Researcher: The target is an ATPase from the Cyanobacteriota/Melainabacteria group: MKIVIPSAEGKLCGHFGHCEYFTFVDANPETKEILNIEKRIPEEGISCQSANWIASQGANVVLAGGMGGRPMAIFAQNGVKIVAGCPELEIEDVVSQFLNSTLETGENACGGEHHHCHGHHHGEHHCHG

The starting minibinder is: NNPYSEEEAARIVELSLREAERLVREHASEPAKLIQEPNVYPVEQGGEEKLFVVFYFENSKEEMIVYVLASLEKGRIVFAEKEIEIYLQ

Computed backbone of the complex, before any changes:
Amino acid sequence: MKIVIPSAEGKLCGHFGHCEYFTFVDANPETKEILNIEKRIPEEGISCQSANWIASQGANVVLAGGMGGRPMAIFAQNGVKIVAGCPELEIEDVVSQFLNSTLETGENACGGEHHHCHGHHHGEHHCHG
Amino acid sequence: NNPYSEEEAARIVELSLREAERLVREHASEPAKLIQEPNVYPVEQGGEEKLFVVFYFENSKEEMIVYVLASLEKGRIVFAEKEIEIYLQ
């Protein structure tokens, strides 16, 4: 099982697109063993679009604090399980709690009602909200 | 695994669509239409599985994507997240 965690300073970062790096963890879900821990940064930089890159790296599960609808949709479309509202724990602690089914999660930190406007260039940009 | 029956999932999608239509009416520059079947995915949050529903709307000027994360609590819809993205065509 490959688990991916948006990270900063050795902890889960509550902001998916504004983390410092992604931690990739190889784990055995039956034995609950952590087999490998590795930091990775996409060549294009970290953004909400990093979800495509994470899926391409063979991620099975993402443990996240807050995540907008676009990265959520990308993960879901690629069969990547999403665990949202994860606390900002040390990486090994959040992964161990996930593997042992003791991880307590709250609401998505980016939750509520959000409005985003994007211009496709056909002359002008318009934004509502 | 989806925690909802087929009937419950259909109800979540129906109520989410009404909410998505409200967001579209508030933010679109012109009336818009749903242009495909919504995509529905299970997402774990707060120790439970919720339904993440994605709606695609369009008018002559704009494409809109509405994201809804919803569940039923004691038979009532609860919206954990709602988001609209607007793209000029």
């Amino acid at each position: 099982m490959k688990i991916v965690i948006p990270s900063a300073e050795g902890k889960l970062c509550g902001h998916f697109g504004h983390c410092e790096y992604f931690t990739f963890v190889d784990a055995n879900p039956e034995t609950k063993e952590i087999l490998n821990i590795e930091k990775r940064i996409p060549e294009e930089g970290i953004s909400c679009q990093s979800a495509n890159w994470i899926a391409s790296q063979g991620a099975n599960v993402v443990l996240a604090g807050g995540m907008g609808g676009r990265p959520m949709a990308i993960f879901a479309q690629n069969g990547v399980k999403i665990v949202a509202g994860c606390p900002e724990l040390e990486i090994e602690d959040v992964v161990s709690q996930f593997l042992n089914s003791t991880l307590e999660t709250g609401e998505n930190a980016c939750g509520g009602e959000h409005h985003h406007c994007h211009g496709h260039h056909h002359g002008e940009h318009h934004c509502h909200g | 695994n989806n925690p909802y029956s087929e009937e419950e999932a259909a109800r979540i999608v129906e109520l989410s669509l009404r909410e998505a239509e409200r967001l579209v009416r508030e933010h679109a520059s012109e009336p818009a239409k749903l242009i495909q079947e919504p995509n529905v995915y299970p997402v774990e949050q707060g120790g439970e599985e919720k339904l993440f529903v994605v709606f695609y709307f369009e008018n002559s000027k704009e494409e809109m994507i509405v994201y809804v994360l919803a569940s039923l609590e004691k038979g009532r819809i609860v919206f954990a997240e709602k988001e609209i993205e607007i793209y000029l065509q």

Where do they meet?

Modeller: Binder strand 1 pairs with the backbone of target I82 and A84, and strand 4 with the histidine-rich stretch around target H114 to H118. The binder's sheet covers the target helix around G69 to Q77. All structures and outcomes here are computed, not measured.

Researcher: The first trial is E48R/E81Q. Loop residue E48 has no steady contact, while E81 on strand 4 hydrogen-bonds to target N108.

Modeller: It ranks far higher and becomes the parent sequence. Q81 hydrogen-bonds to the target's M67 backbone, and binder K50 gains a salt bridge with target E107. R48 makes no steady contact. Shedding negative charge may suit this acidic neighbourhood, though neither replacement is isolated.

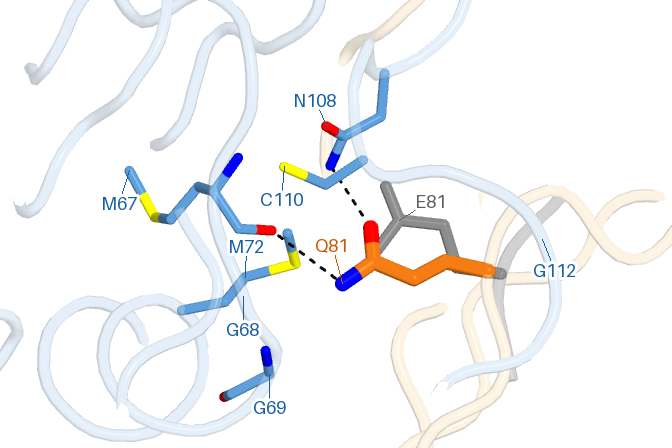
E81Q near target M67 and N108, with the old side chain gray, the new orange and target residues blue. Each close-up shows one of several predicted models, with close polar atoms joined by dashes; the text counts only contacts that most of the models share.

Researcher: And N39D/V54I? N39 on strand 1 has no steady contact; V54 on strand 2 grazes target A73.

Modeller: The modelled interaction gets stronger, so both carry forward. D39 brushes target Q77, while I54 rests against A73, its extra carbon perhaps filling a gap.

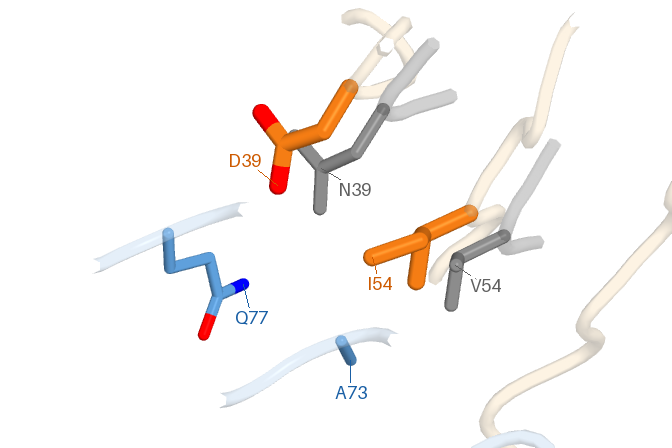
V54I and N39D with target A73 and Q77.

Researcher: What about Y67N/A80E/E85V/Y87F? Y67 on strand 3 covers target G69, R70 and A73. On strand 4, A80 grazes target G112, and E85 and Y87 make polar contacts with R70.

Modeller: It scores far below the parent, with no reliable pose. Stripping away target R70's partners may be responsible.

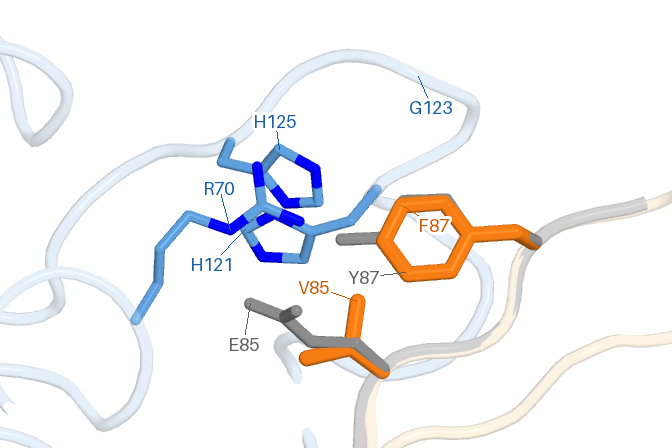
Y87F and E85V near target R70, with the variant overlaid on the earlier pose.

Researcher: Next is E44Q/F52L. E44 on strand 1 forms a salt bridge with target K81; F52 on strand 2 covers target G69, M72 and A73.

Modeller: This ranks much lower. Q44 keeps the backbone pairing without the salt bridge, and the smaller L52 misses target G69. Either loss could matter.

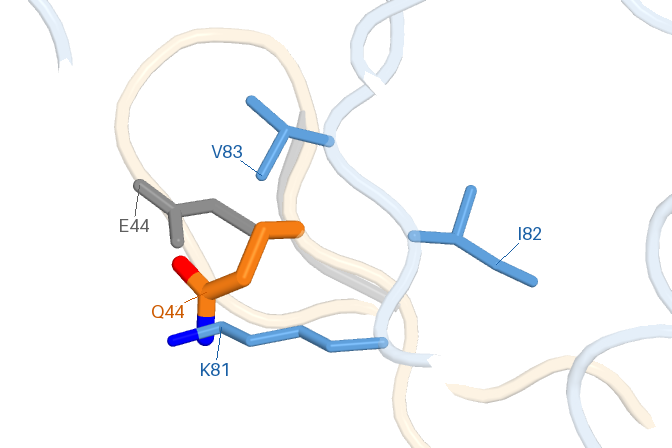
E44Q with target K81, I82 and V83.

Researcher: How about Y67Q/K82R? Y67 lies against the target helix, and K82 on strand 4 pairs its backbone with target G112.

Modeller: The modelled interaction gets much weaker. R82 contacts target E113 and H114, but Q67 retains only G69. Glutamine probably cannot supply the ring's broad surface.

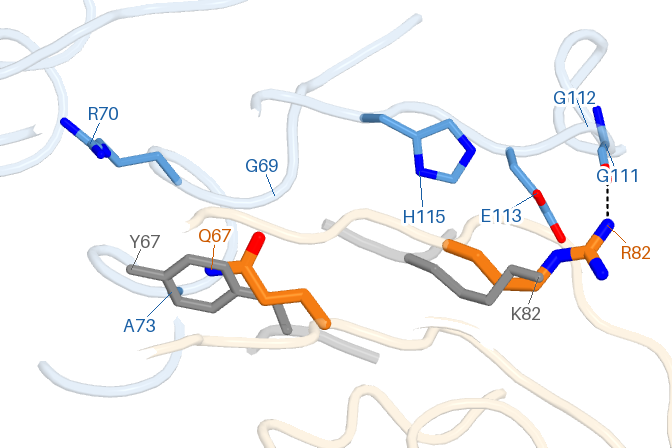
K82R and Y67Q with target G69, R70, A73 and E113.

Researcher: Take H27N/F52L/A80L/Q81E. H27 in helix 1 touches target H115, F52 covers the target helix, A80 grazes target G112, and Q81 bonds to target M67.

Modeller: It scores far below the parent. N27 hydrogen-bonds to target H115 and L80 makes only glancing contacts. L52 again misses target G69, and E81 loses the M67 bond, both plausible costs.

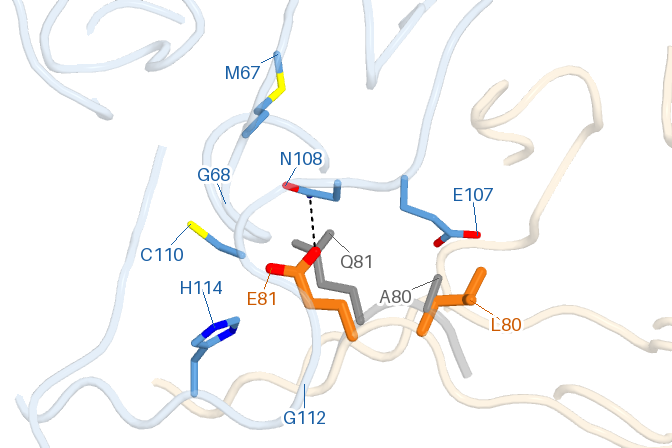
Q81E and A80L near target M67, E107 and G112.

Researcher: And G46M/K50D/K82F/Y87M? The backbones of loop residue G46 and of K82 bond to target T105 and G112, respectively. K50 on strand 2 pairs with target E107, and Y87 with R70.

Modeller: That ranks lower. M46 adds contact with target G106 and E107, but the other replacements lose their partners. Aspartate at 50 probably sits poorly near a glutamate.

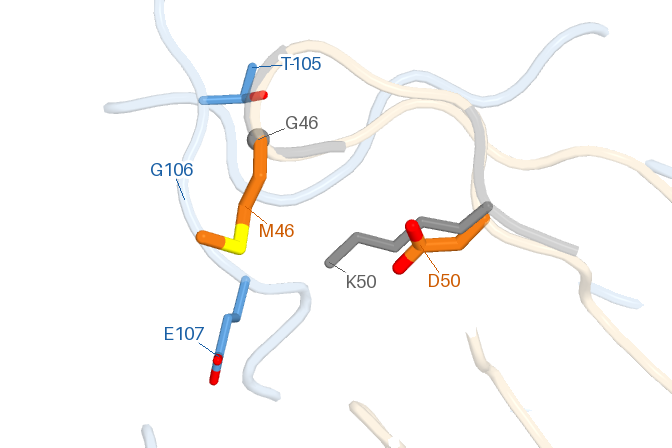
G46M and K50D with target T105, G106 and E107.

Researcher: What does E44I/Y67R do, replacing the partner of target K81 and the ring over the target helix?

Modeller: The modelled interaction gets weaker. I44 touches target V83, but the salt bridges to K81 and E107 disappear. R67 puts positive charge beside target R70, likely causing repulsion.

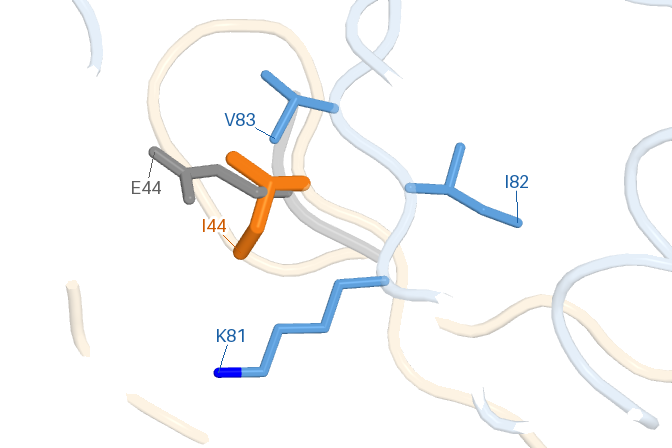
E44I beside target K81, I82 and V83.

Researcher: Then E44M/I54F, where E44 pairs with target K81 and I54 rests on target A73?

Modeller: It ranks far lower. M44 touches target V83 but cannot form the salt bridge. F54 reaches target Q77 while binder Y41 loses that contact, which could reflect crowding.

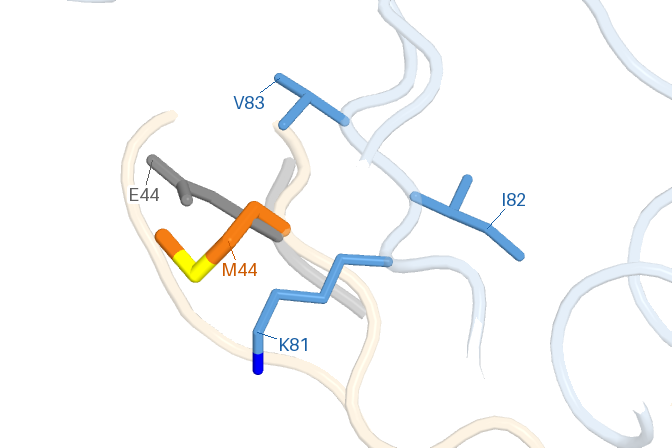
E44M against target K81, I82 and V83.

Researcher: Consider Y41Q/A80H/E83T/L88N. Y41 on strand 1 covers target A76 and Q77. On strand 4, A80 grazes target G112, E83 bonds to the G69 backbone, and L88 has no steady partner.

Modeller: It scores far below the parent, and its placement is uncertain. Losing Y41's ring or E83's reach might loosen its hold on the helix.

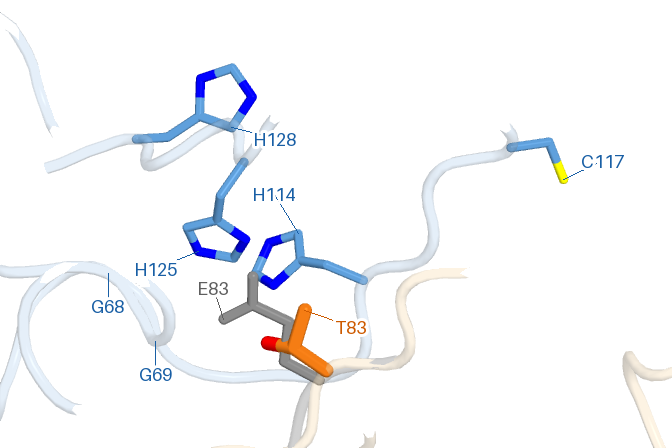
E83T with target G68, G69 and H114.

Researcher: What of N1G/I77V, at the amino terminus and on strand 4? Neither has a steady target contact.

Modeller: It ranks about level, so the parent stays. The new residues also make no steady contact, probably explaining the tolerance.

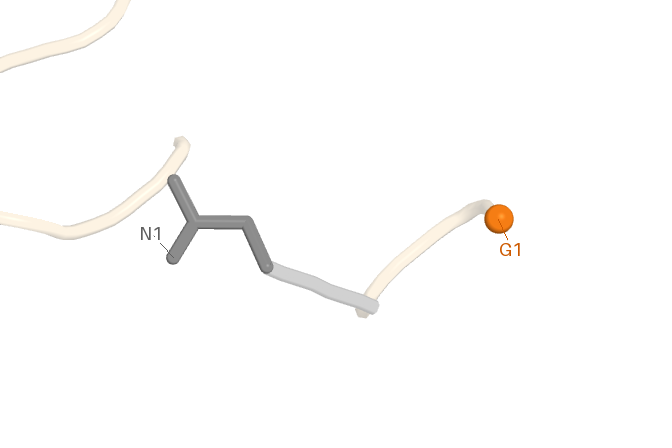
N1G, with the old binder overlaid on the new pose and no target residue close enough to draw.

Researcher: And E37P/I65T, in a loop and on strand 3, both without steady target contacts?

Modeller: The modelled interaction is essentially unchanged, and neither is kept. P37 and T65 also stay off the interface.

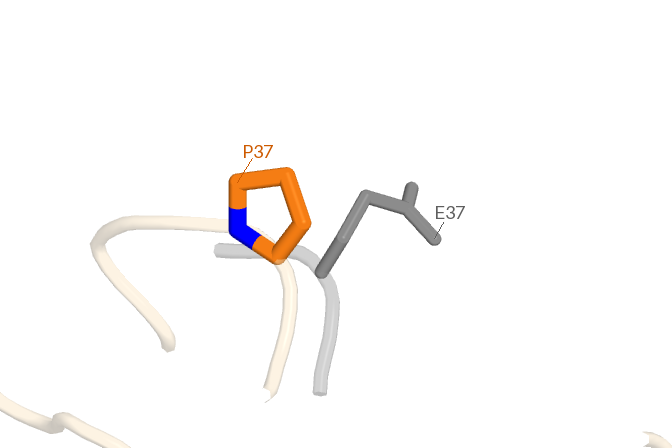
E37P, with no target residue close enough to draw.

Researcher: Next is G47T/Y56N/I77V/A80R. Loop residue G47 bonds through its backbone to target T105, and Y56 on strand 2 hydrogen-bonds to target Q77. I77 has no steady partner; A80 grazes target G112.

Modeller: This ranks higher and becomes the parent sequence. T47 hydrogen-bonds to target E107 through backbone and side chain, and R80 lightly touches the loop around E107. N56 and V77 make no steady contact. A hydroxyl and a positive charge plausibly suit that glutamate.

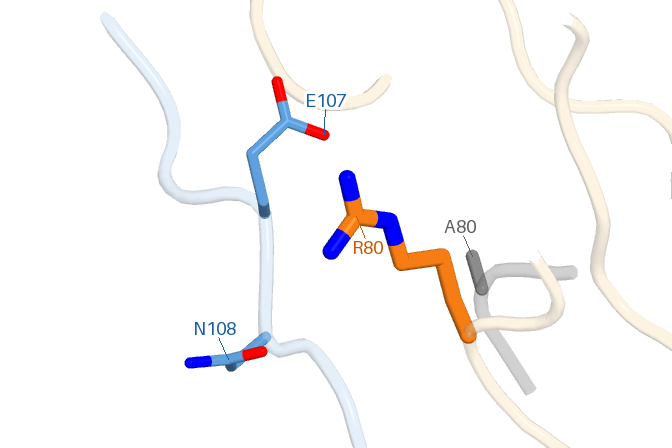
A80R with target E107 and N108.

Researcher: How does E83P/L88Y fare? E83 bonds to target G69 and touches H114; L88 brushes target H118 and H121.

Modeller: It ranks much lower, and the pose shifts. P83 only grazes target G69, while Y88 finds no steady partner. Proline lacks a backbone NH and may distort the pairing strand.

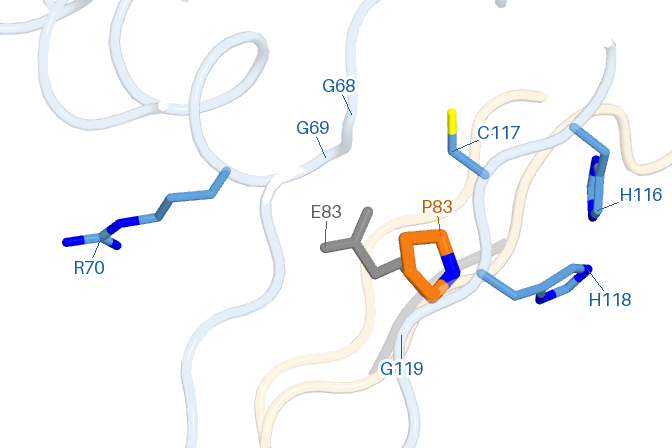
E83P near target G69, R70 and H116.

Researcher: And R22K/F52W/L69E/Q81K? R22 in helix 1 forms a salt bridge with target E113, F52 covers the target helix, L69 on strand 3 grazes target M72, and Q81 bonds to target M67.

Modeller: It scores far below the parent, without a trustworthy pose. Tryptophan's bulk or new charges near the target's methionines could be responsible.

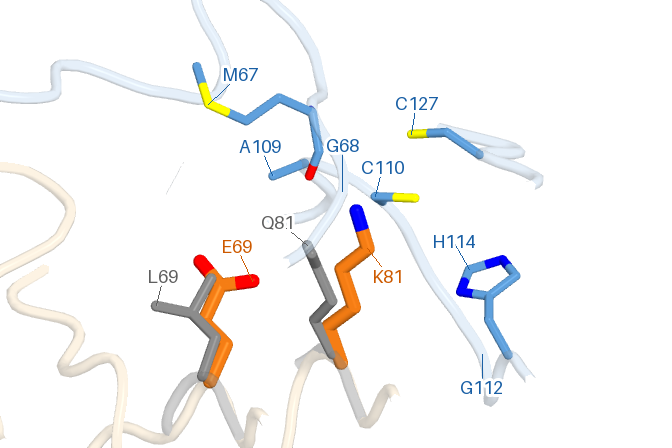
Q81K and L69E near target M67 and G68, with the variant overlaid on the earlier pose.

Researcher: What about V43P/Q45L/L69P/E85F? V43 on strand 1 touches target M72 and I82, and loop residue Q45 bonds to the target's G106 and E107 backbone. L69 grazes target M72; E85 touches target H116.

Modeller: This ranks far lower, with no dependable placement. Prolines may disrupt the sheet, and leucine cannot make Q45's side-chain hydrogen bonds.

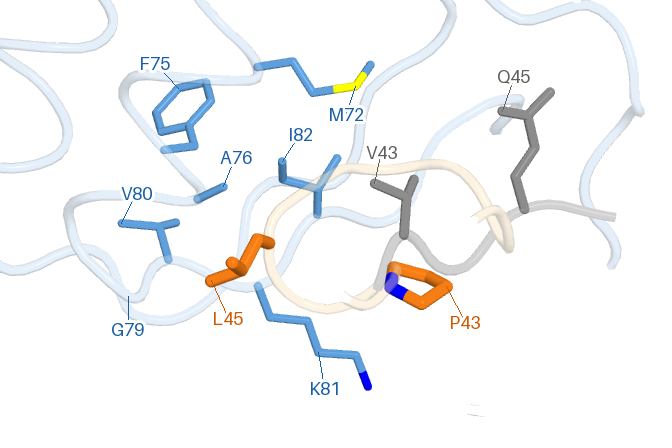
Q45L and V43P near target M72 and I82, with the variant overlaid on the earlier pose.

Researcher: And T47G/R80A? T47 bonds to target E107, and R80 brushes the same loop.

Modeller: The modelled interaction gets weaker. G47 returns to target T105, A80 pairs its backbone with target G112, and binder Q45 loses its bond to G106. This supports T47 and R80 together, without separating them.

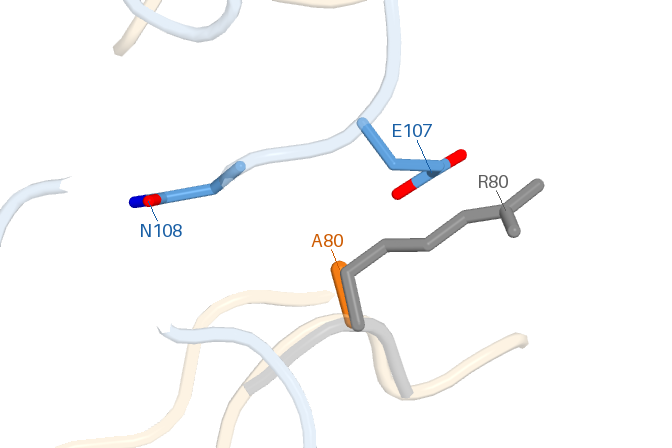
R80A beside target E107 and N108.

Researcher: Which design comes out best?

Modeller: The one carrying N39D/G47T/E48R/V54I/Y56N/I77V/A80R/E81Q ranks far above the start, with a confidently predicted interface: NNPYSEEEAARIVELSLREAERLVREHASEPAKLIQEPDVYPVEQGTREKLFVIFNFENSKEEMIVYVLASLEKGRVVFRQKEIEIYLQ

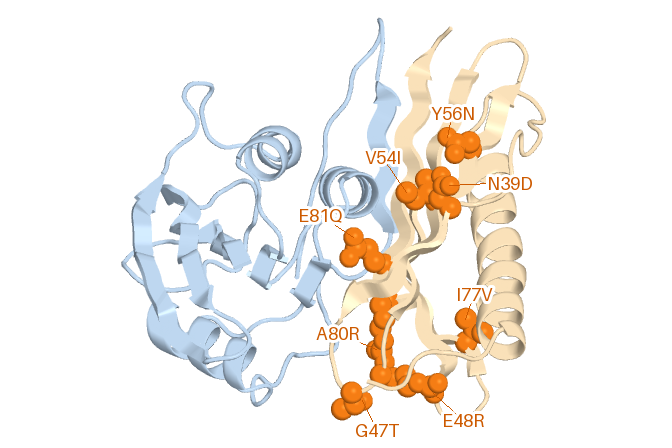
The final complex, with target pale blue, binder pale orange and side chains differing from the start as orange spheres.

Researcher: What does this target want from a binder?

Modeller: The predictions favor backbone pairing through binder E44 and through K82, I84 and I86. Over the target helix, they favor aromatic Y41, F52 and Y67, alongside aliphatic V43 and I54. Binder E44 complements target K81, while Q81 and E83 hydrogen-bond to the target backbone. Near acidic target E107 and E113, they favor hydrogen-bond donors and positive charges: binder Q45, T47, K50, R80 and R22.

Because the replacements come in groups, individual preferences remain inferences. The predictions argue against prolines in the interface strands, losing the aromatic rings, neutralizing position 44, and placing like charges beside target R70 or E107.